# Mutating a nanobody against a cold-shock protein

A phenylalanine lay exposed on a strand of the target, a cold-shock protein from Bacteroidota, amid the aromatic side chains covered by the starting nanobody (VHH). All structures and binding effects described here were computed, and none was measured.

Target sequence: MSPENIPLGIPKLENLPVDPIRSGTVTFFNESKGYGFIRDAQTQESLFVHVNGIAEQIKEGNTVTFQVEKGAKGLNAVKVKRLAK

Starting nanobody: EVQLVESGGGLVQAGDSLRLSCTASGRSISSLNVAWFRQAPGKEREFVSVIFLEDGYTDYADSVRGRFSISADSAKNTVYLQMNSLKPEDTAVYYCAVTSADDPPHINNEDDYDHWGQGTQVTVSS

Predicted starting complex, target first:
Amino acid sequence: MSPENIPLGIPKLENLPVDPIRSGTVTFFNESKGYGFIRDAQTQESLFVHVNGIAEQIKEGNTVTFQVEKGAKGLNAVKVKRLAK
Amino acid sequence: EVQLVESGGGLVQAGDSLRLSCTASGRSISSLNVAWFRQAPGKEREFVSVIFLEDGYTDYADSVRGRFSISADSAKNTVYLQMNSLKPEDTAVYYCAVTSADDPPHINNEDDYDHWGQGTQVTVSS
Repeated sequence: MSPENIPLGIPKLENLPVDPIRSGTVTFFNESKGYGFIRDAQTQESLFVHVNGIAEQIKEGNTVTFQVEKGAKGLNAVKVKRLAK
Repeated sequence: EVQLVESGGGLVQAGDSLRLSCTASGRSISSLNVAWFRQAPGKEREFVSVIFLEDGYTDYADSVRGRFSISADSAKNTVYLQMNSLKPEDTAVYYCAVTSADDPPHINNEDDYDHWGQGTQVTVSS
């Protein structure tokens, strides 16, 4: 059995940074105020999201993908996209 | 200016329940986001729970989810933290903290909260 998880042809750890794509669930979204929160599926942390970081409309209960960016007040979810399902 | 007074702490045994109160004065809690944080001896202060009174949104730290419940009584200008199935690891000073409903916090970031109570001690013995 040859698992695809073994990195073949990647000889170094100095590859250019790849922003990790995270997944989670929208736990709160207020359209009138333009912000909400996403619970990261792996860490169980709630991450702040501003409407400017969202590519498409989201609502409470949606499953989303996102990236994490440091902001002045802490970590933000950005590039938020709703999963098709 | 808002002022906050916590009460309801005490010494209980593991498995017991306890209800904390955070009573505000100076402003109605209906215009506030109210959170509970706790600090165990020798540890950093950590987020426990939050309620956004205007929206009714509530959230919890993973370590207390399913055991703690946050609620409010606007007539008494008071937010409650019902703590069930208490464990020795819940031993801490519990603080309530607030920010304006118009100033959304990163809910687990204590620097986003403008006003803090003095704290109430909860001790859970095994």

Numbering runs sequentially along each chain, without an antibody scheme. That phenylalanine was target Phe37, accompanied by Phe28, Tyr35 and Phe48, with Lys33 and Lys73 in nearby loops. The binder met them mainly through CDR2 and CDR3. Each round mutated the reference, meaning the best binder design so far.

## Round 1: aspartate in place of Phe52, methionine in place of Ile107

These mutations were predicted to weaken the interaction greatly. Binder Phe52 had rested against target Phe28, Tyr35 and Phe37, and binder Ile107 against target Phe37 and Ser46. The variant could not be placed reliably. A charge among aromatic rings seemed costly, although neither mutation was tested alone.

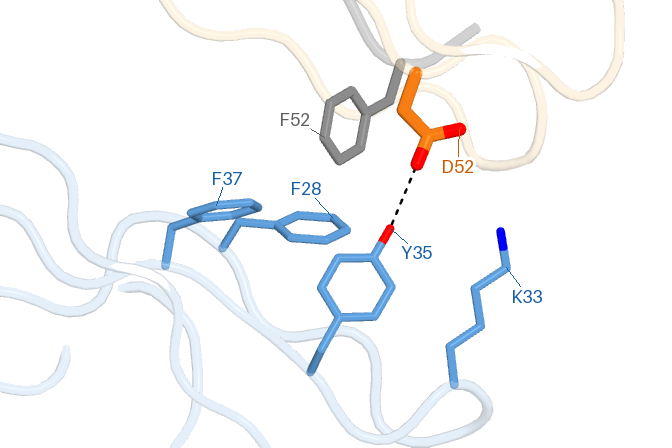
Aspartate (orange) in place of binder Phe52 (gray), with target Phe28, Lys33, Tyr35 and Phe37 in blue. The close-ups each come from a single predicted structure, whose polar contacts are dashed; a bond that most other predictions lack is treated as absent in the text.

## Round 2: glutamine in place of Ala101, leucine in place of Pro105

Relative to the reference, this CDR3 pair reduced predicted binding. The Ala101 backbone had hydrogen-bonded to target Lys33, while binder Pro105 grazed target Phe37 and Phe48. No dependable complex emerged, and those contacts explained little; the loop's shape may have changed.

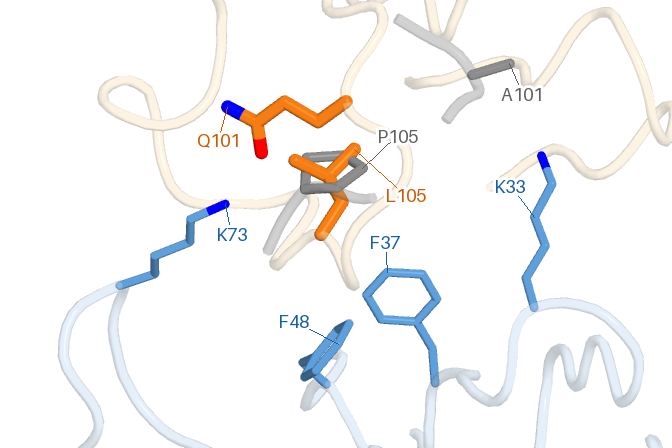
Glutamine and leucine in place of Ala101 and Pro105, overlaid on the reference pose near target Lys33, Phe37 and Phe48.

## Round 3: tyrosine in place of Phe52

All told, the tyrosine variant was expected to bind more weakly. Its position on the target became uncertain, though it added only a hydroxyl. Target Phe28, Tyr35 and Phe37, which surrounded the original ring, perhaps offered that group neither room nor a suitable partner.

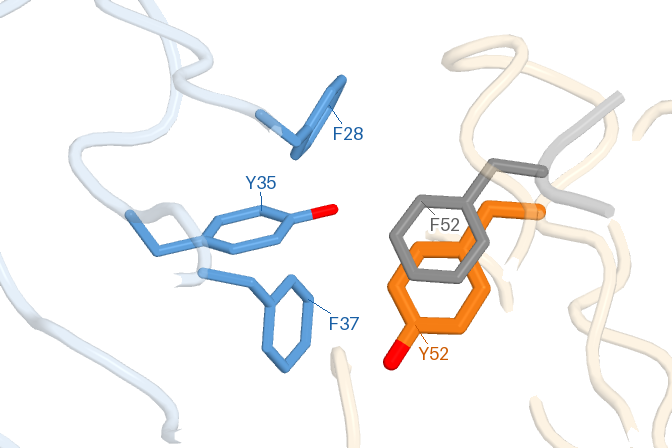
Tyrosine in place of Phe52, beside target Phe28, Tyr35 and Phe37.

## Round 4: phenylalanine in place of Pro104, leucine in place of Asn109

The short version for this pair: likely worse binding. In CDR3, Pro104 had leaned on target Tyr35 and Phe48, and binder Asn109 had hydrogen-bonded to the target's Lys73 backbone. Without a trustworthy structure, added bulk and loss of the amide both remained possible causes.

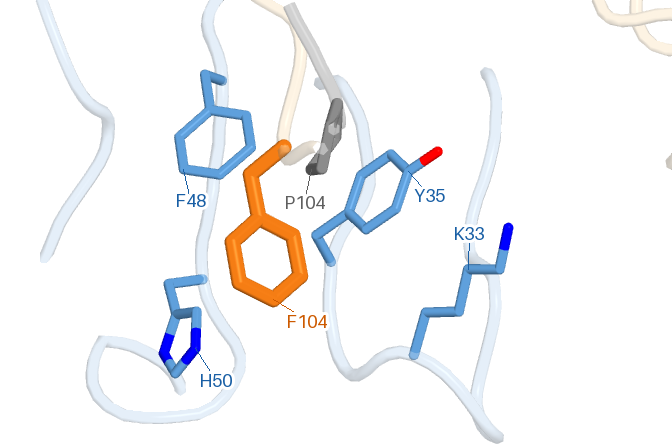
Phenylalanine in place of Pro104, near target Tyr35, Phe48 and His50.

## Round 5: asparagine in place of Tyr57

Built from the reference, the asparagine variant was modelled as the weaker binder. Tyr57 in CDR2 had covered target Thr27, Phe28 and Phe37 and hydrogen-bonded to that threonine. The new arrangement was unresolved, but a small amide probably could not replace the ring's broad surface.

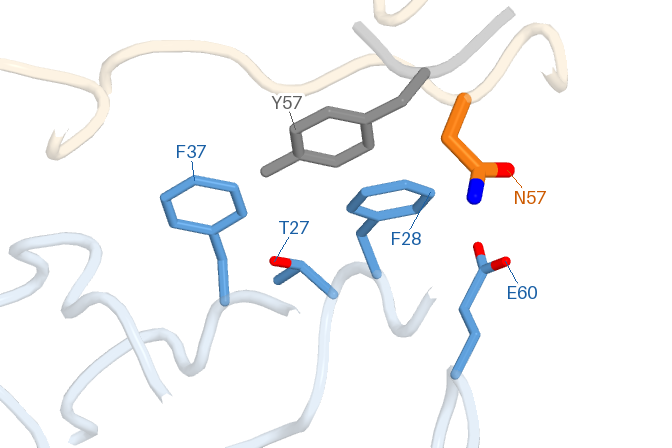
Asparagine in place of Tyr57, with target Thr27, Phe28 and Phe37.

## Round 6: aspartate in place of Glu54, glutamate in place of Ile107

The thing to know about these mutations was that they weakened the computed interaction. Binder Glu54 had formed a salt bridge with target Lys33, and binder Ile107 had met target Phe37 and Ser46. Placement became unreliable. The shorter acid may have reached poorly, or the new charge may have been unwelcome beside a ring.

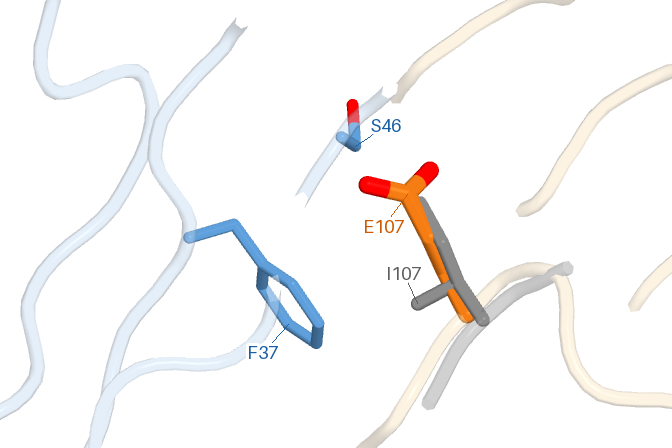
Glutamate in place of Ile107, overlaid on the reference pose beside target Phe37 and Ser46.

## Round 7: tryptophan in place of His106

Tryptophan did essentially nothing to predicted binding and was not kept. Like histidine, it lay against target Phe48, Lys73 and Gly74 and hydrogen-bonded to Asn76, plausibly because both offer a flat ring with an NH group. Binder Asp112 gained a salt bridge to target Lys73 without evident net benefit.

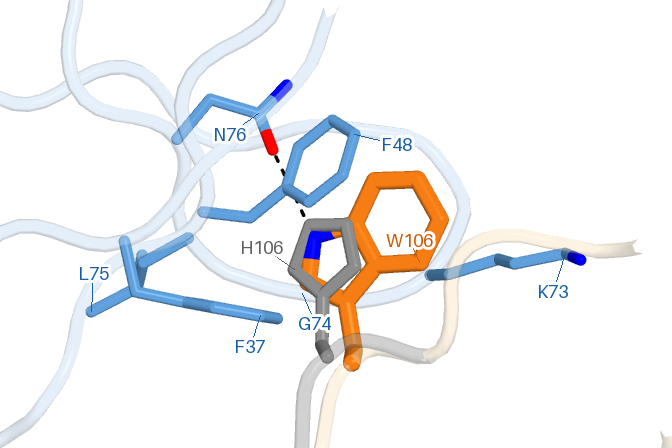
Tryptophan in place of His106, among target Phe48, Lys73, Gly74 and Asn76.

## Round 8: glutamate in place of Asn109

Overall, the glutamate variant was expected to bind about as well as the reference, which stayed. The hydrogen bond to the target's Lys73 backbone gave way to a glancing contact, suggesting that the bond mattered little or that charge attraction offset its loss.

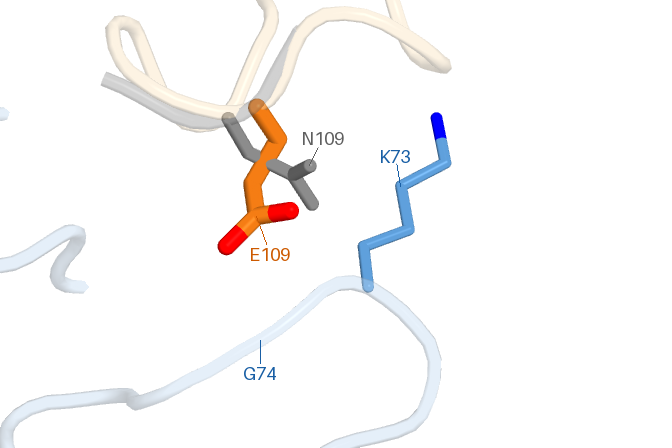
Glutamate in place of Asn109, near target Lys73 and Gly74.

## Round 9: leucine in place of His106

In short, leucine meant worse predicted binding. Histidine had engaged target Phe48, Lys73, Gly74 and Asn76, whereas this variant found no convincing fit. Since tryptophan had been tolerated, the position appeared to need a ring, a hydrogen-bonding group, or both.

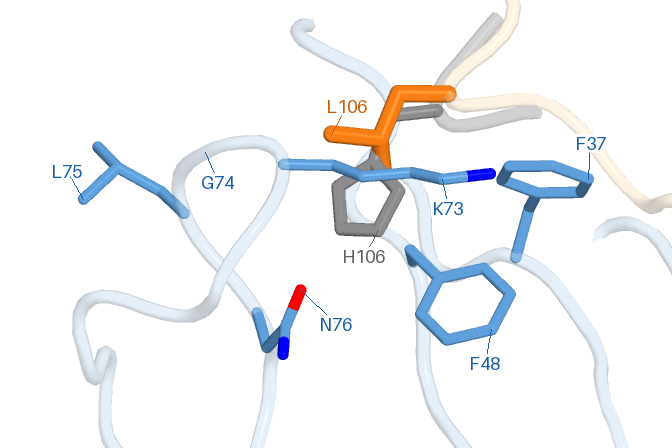
Leucine in place of His106, among target Phe48, Lys73, Gly74 and Asn76.

## Round 10: lysine in place of Tyr57, valine in place of Asp112

Made from the still unchanged reference, this variant was computed to be a far weaker binder. Its placement was doubtful. Binder Asp112 had only brushed target Lys73, so losing the tyrosine against target Thr27, Phe28 and Phe37 seemed the likelier cause, consistent with round 5.

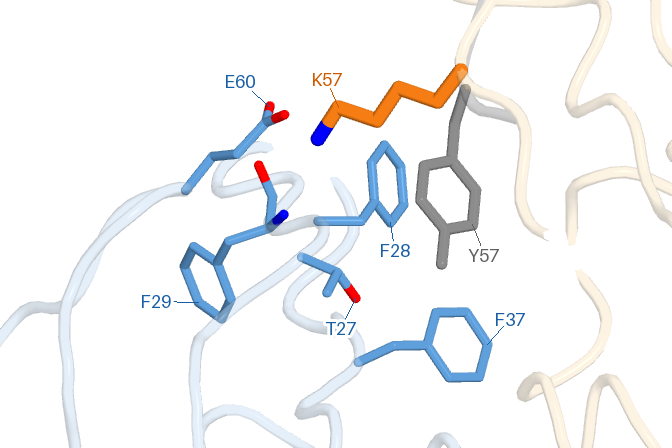
Lysine in place of Tyr57, overlaid on the reference pose near target Thr27, Phe28 and Phe37.

## Round 11: methionine in place of Pro104

The main point about methionine was that it strengthened the predicted interaction, and this variant became the reference. It touched target Tyr35 and Phe48 just as proline had, so its partners alone did not explain the gain. A flexible, polarizable thioether may have fitted those rings more closely.

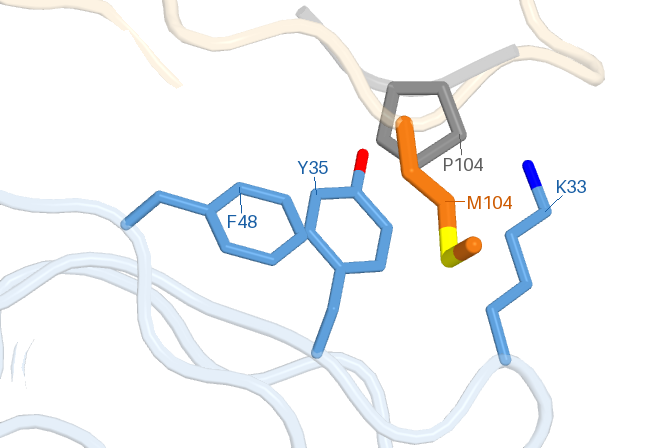
Methionine in place of Pro104, beside target Lys33, Tyr35 and Phe48.

## Round 12: glutamate in place of Asp55

Against the new reference, glutamate left modelled binding essentially unchanged and was not adopted. It preserved aspartate's contact with target Phe28 and hydrogen bond to Asn30, and added a salt bridge to Lys33. That lysine already paired with binder Glu54, which perhaps limited the benefit.

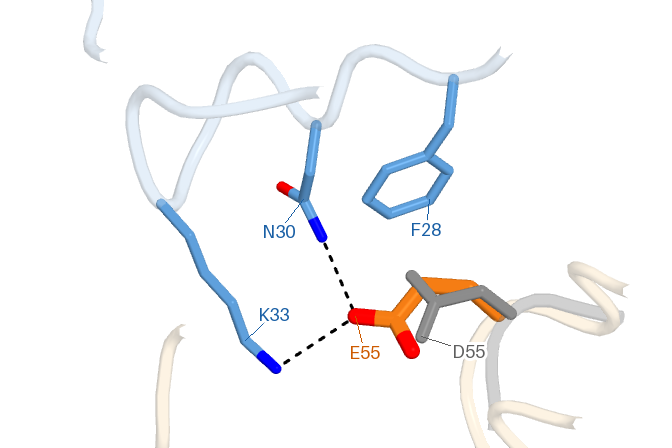
Glutamate in place of Asp55, with target Phe28, Asn30 and Lys33.

## Round 13: tryptophan in place of Phe52

All told, the tryptophan variant was predicted to bind much more weakly. Phenylalanine had nestled against target Phe28 and Phe37 in this reference, and the larger ring yielded no credible complex. Together with the tyrosine result, this suggested a space closely matched to phenylalanine.

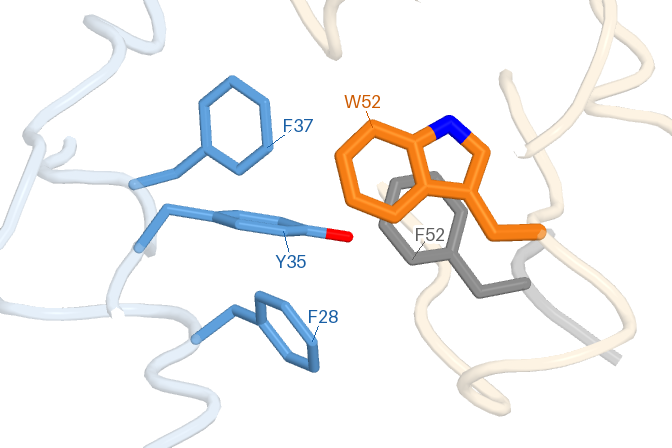
Tryptophan in place of Phe52, beside target Phe28, Tyr35 and Phe37.

## Round 14: phenylalanine in place of Asp59, leucine in place of Pro105

The short version for these mutations: likely far worse binding. Binder Asp59 had skimmed target Thr27, Arg39 and Ser46, and binder Pro105 had lightly met target Tyr35, Phe37 and Phe48. Such faint contacts did not explain the loss, and the new geometry was uncertain. The leucine also appeared in round 2 but was never isolated.

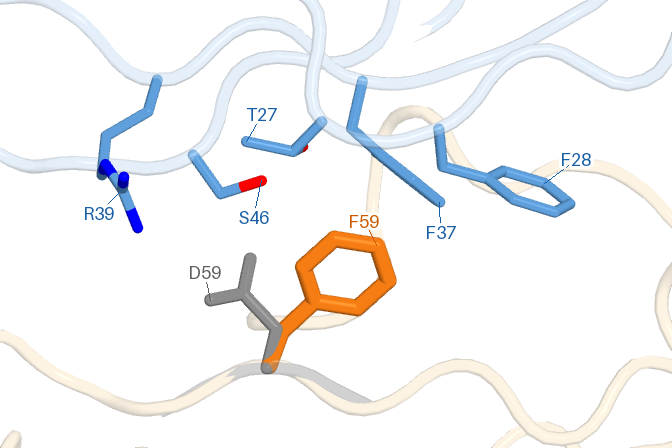
Phenylalanine in place of Asp59, overlaid on the reference pose near target Thr27, Arg39 and Ser46.

## Round 15: phenylalanine in place of Glu54, tyrosine in place of Ile107

Derived from the reference, this variant was modelled as much the weaker binder. It had no reliable bound arrangement. The acid that paired with target Lys33 was gone, and tyrosine may have crowded target Phe37 and Ser46 where isoleucine had fitted; either could have contributed.

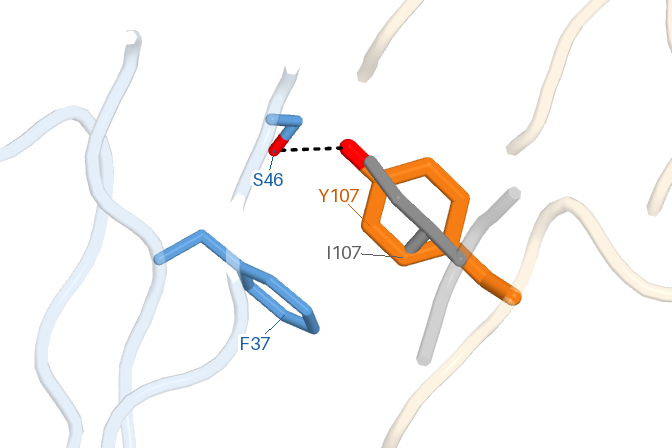
Tyrosine in place of Ile107, beside target Phe37 and Ser46.

## Round 16: leucine in place of Ile107, serine in place of Asp112

The thing to know about this pair was that it greatly strengthened the predicted interaction, and both mutations were kept. Leucine retained contact with target Phe37 but not Ser46. Serine made no lasting contact, giving up the salt bridge that Asp112 had formed with target Lys73 in this reference. Meanwhile, binder Met104 reached target His50, and binder Pro105 settled against target Tyr35. CDR3 may have seated better, though neither mutation could be credited alone.

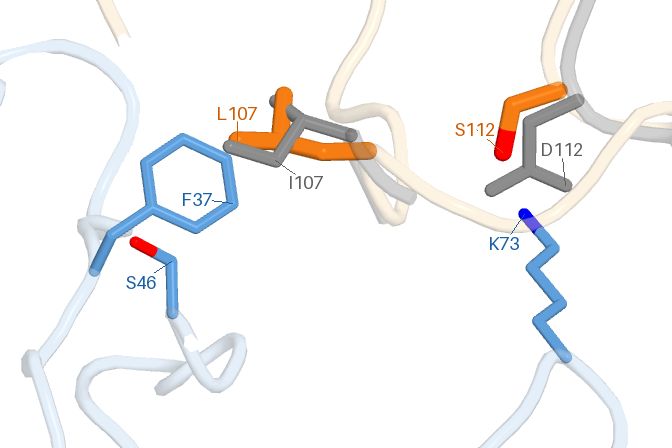
Leucine and serine in place of Ile107 and Asp112, with target Phe37, Ser46 and Lys73.

## The resulting design and the target's preferences

The best design carried methionine in place of Pro104, leucine in place of Ile107 and serine in place of Asp112. It was predicted to bind far better than the start, with a confidently modelled interface.

Final sequence: EVQLVESGGGLVQAGDSLRLSCTASGRSISSLNVAWFRQAPGKEREFVSVIFLEDGYTDYADSVRGRFSISADSAKNTVYLQMNSLKPEDTAVYYCAVTSADDMPHLNNEDSYDHWGQGTQVTVSS

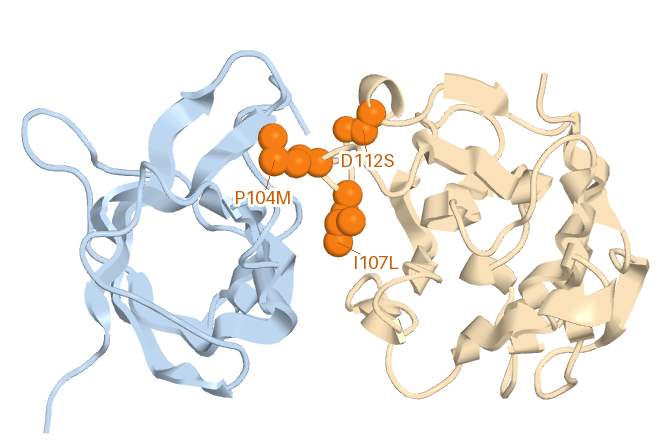
The whole final complex, with the target pale blue, the binder pale orange and the mutated side chains as orange spheres.

The predictions favored covering the target's aromatic strands with closely fitting, largely nonpolar side chains. In the binder's CDR2, that meant phenylalanine at 52 and tyrosine at 57, over target Phe28 and Phe37. In CDR3, it meant methionine at 104 against target Tyr35, Phe48 and His50, a hydrogen-bonding ring at 106 between target Phe48 and Asn76, and leucine at 107 on target Phe37, accompanied by serine at 112.

They disfavored larger rings at binder position 52 and loss of the ring at 57 or 106. Paired mutations also cautioned, less conclusively, against charge at 52, 57 or 107, tyrosine at 107, and replacing binder Glu54 or Pro105. Extra salt bridges to the target's loop lysines brought no predicted gain.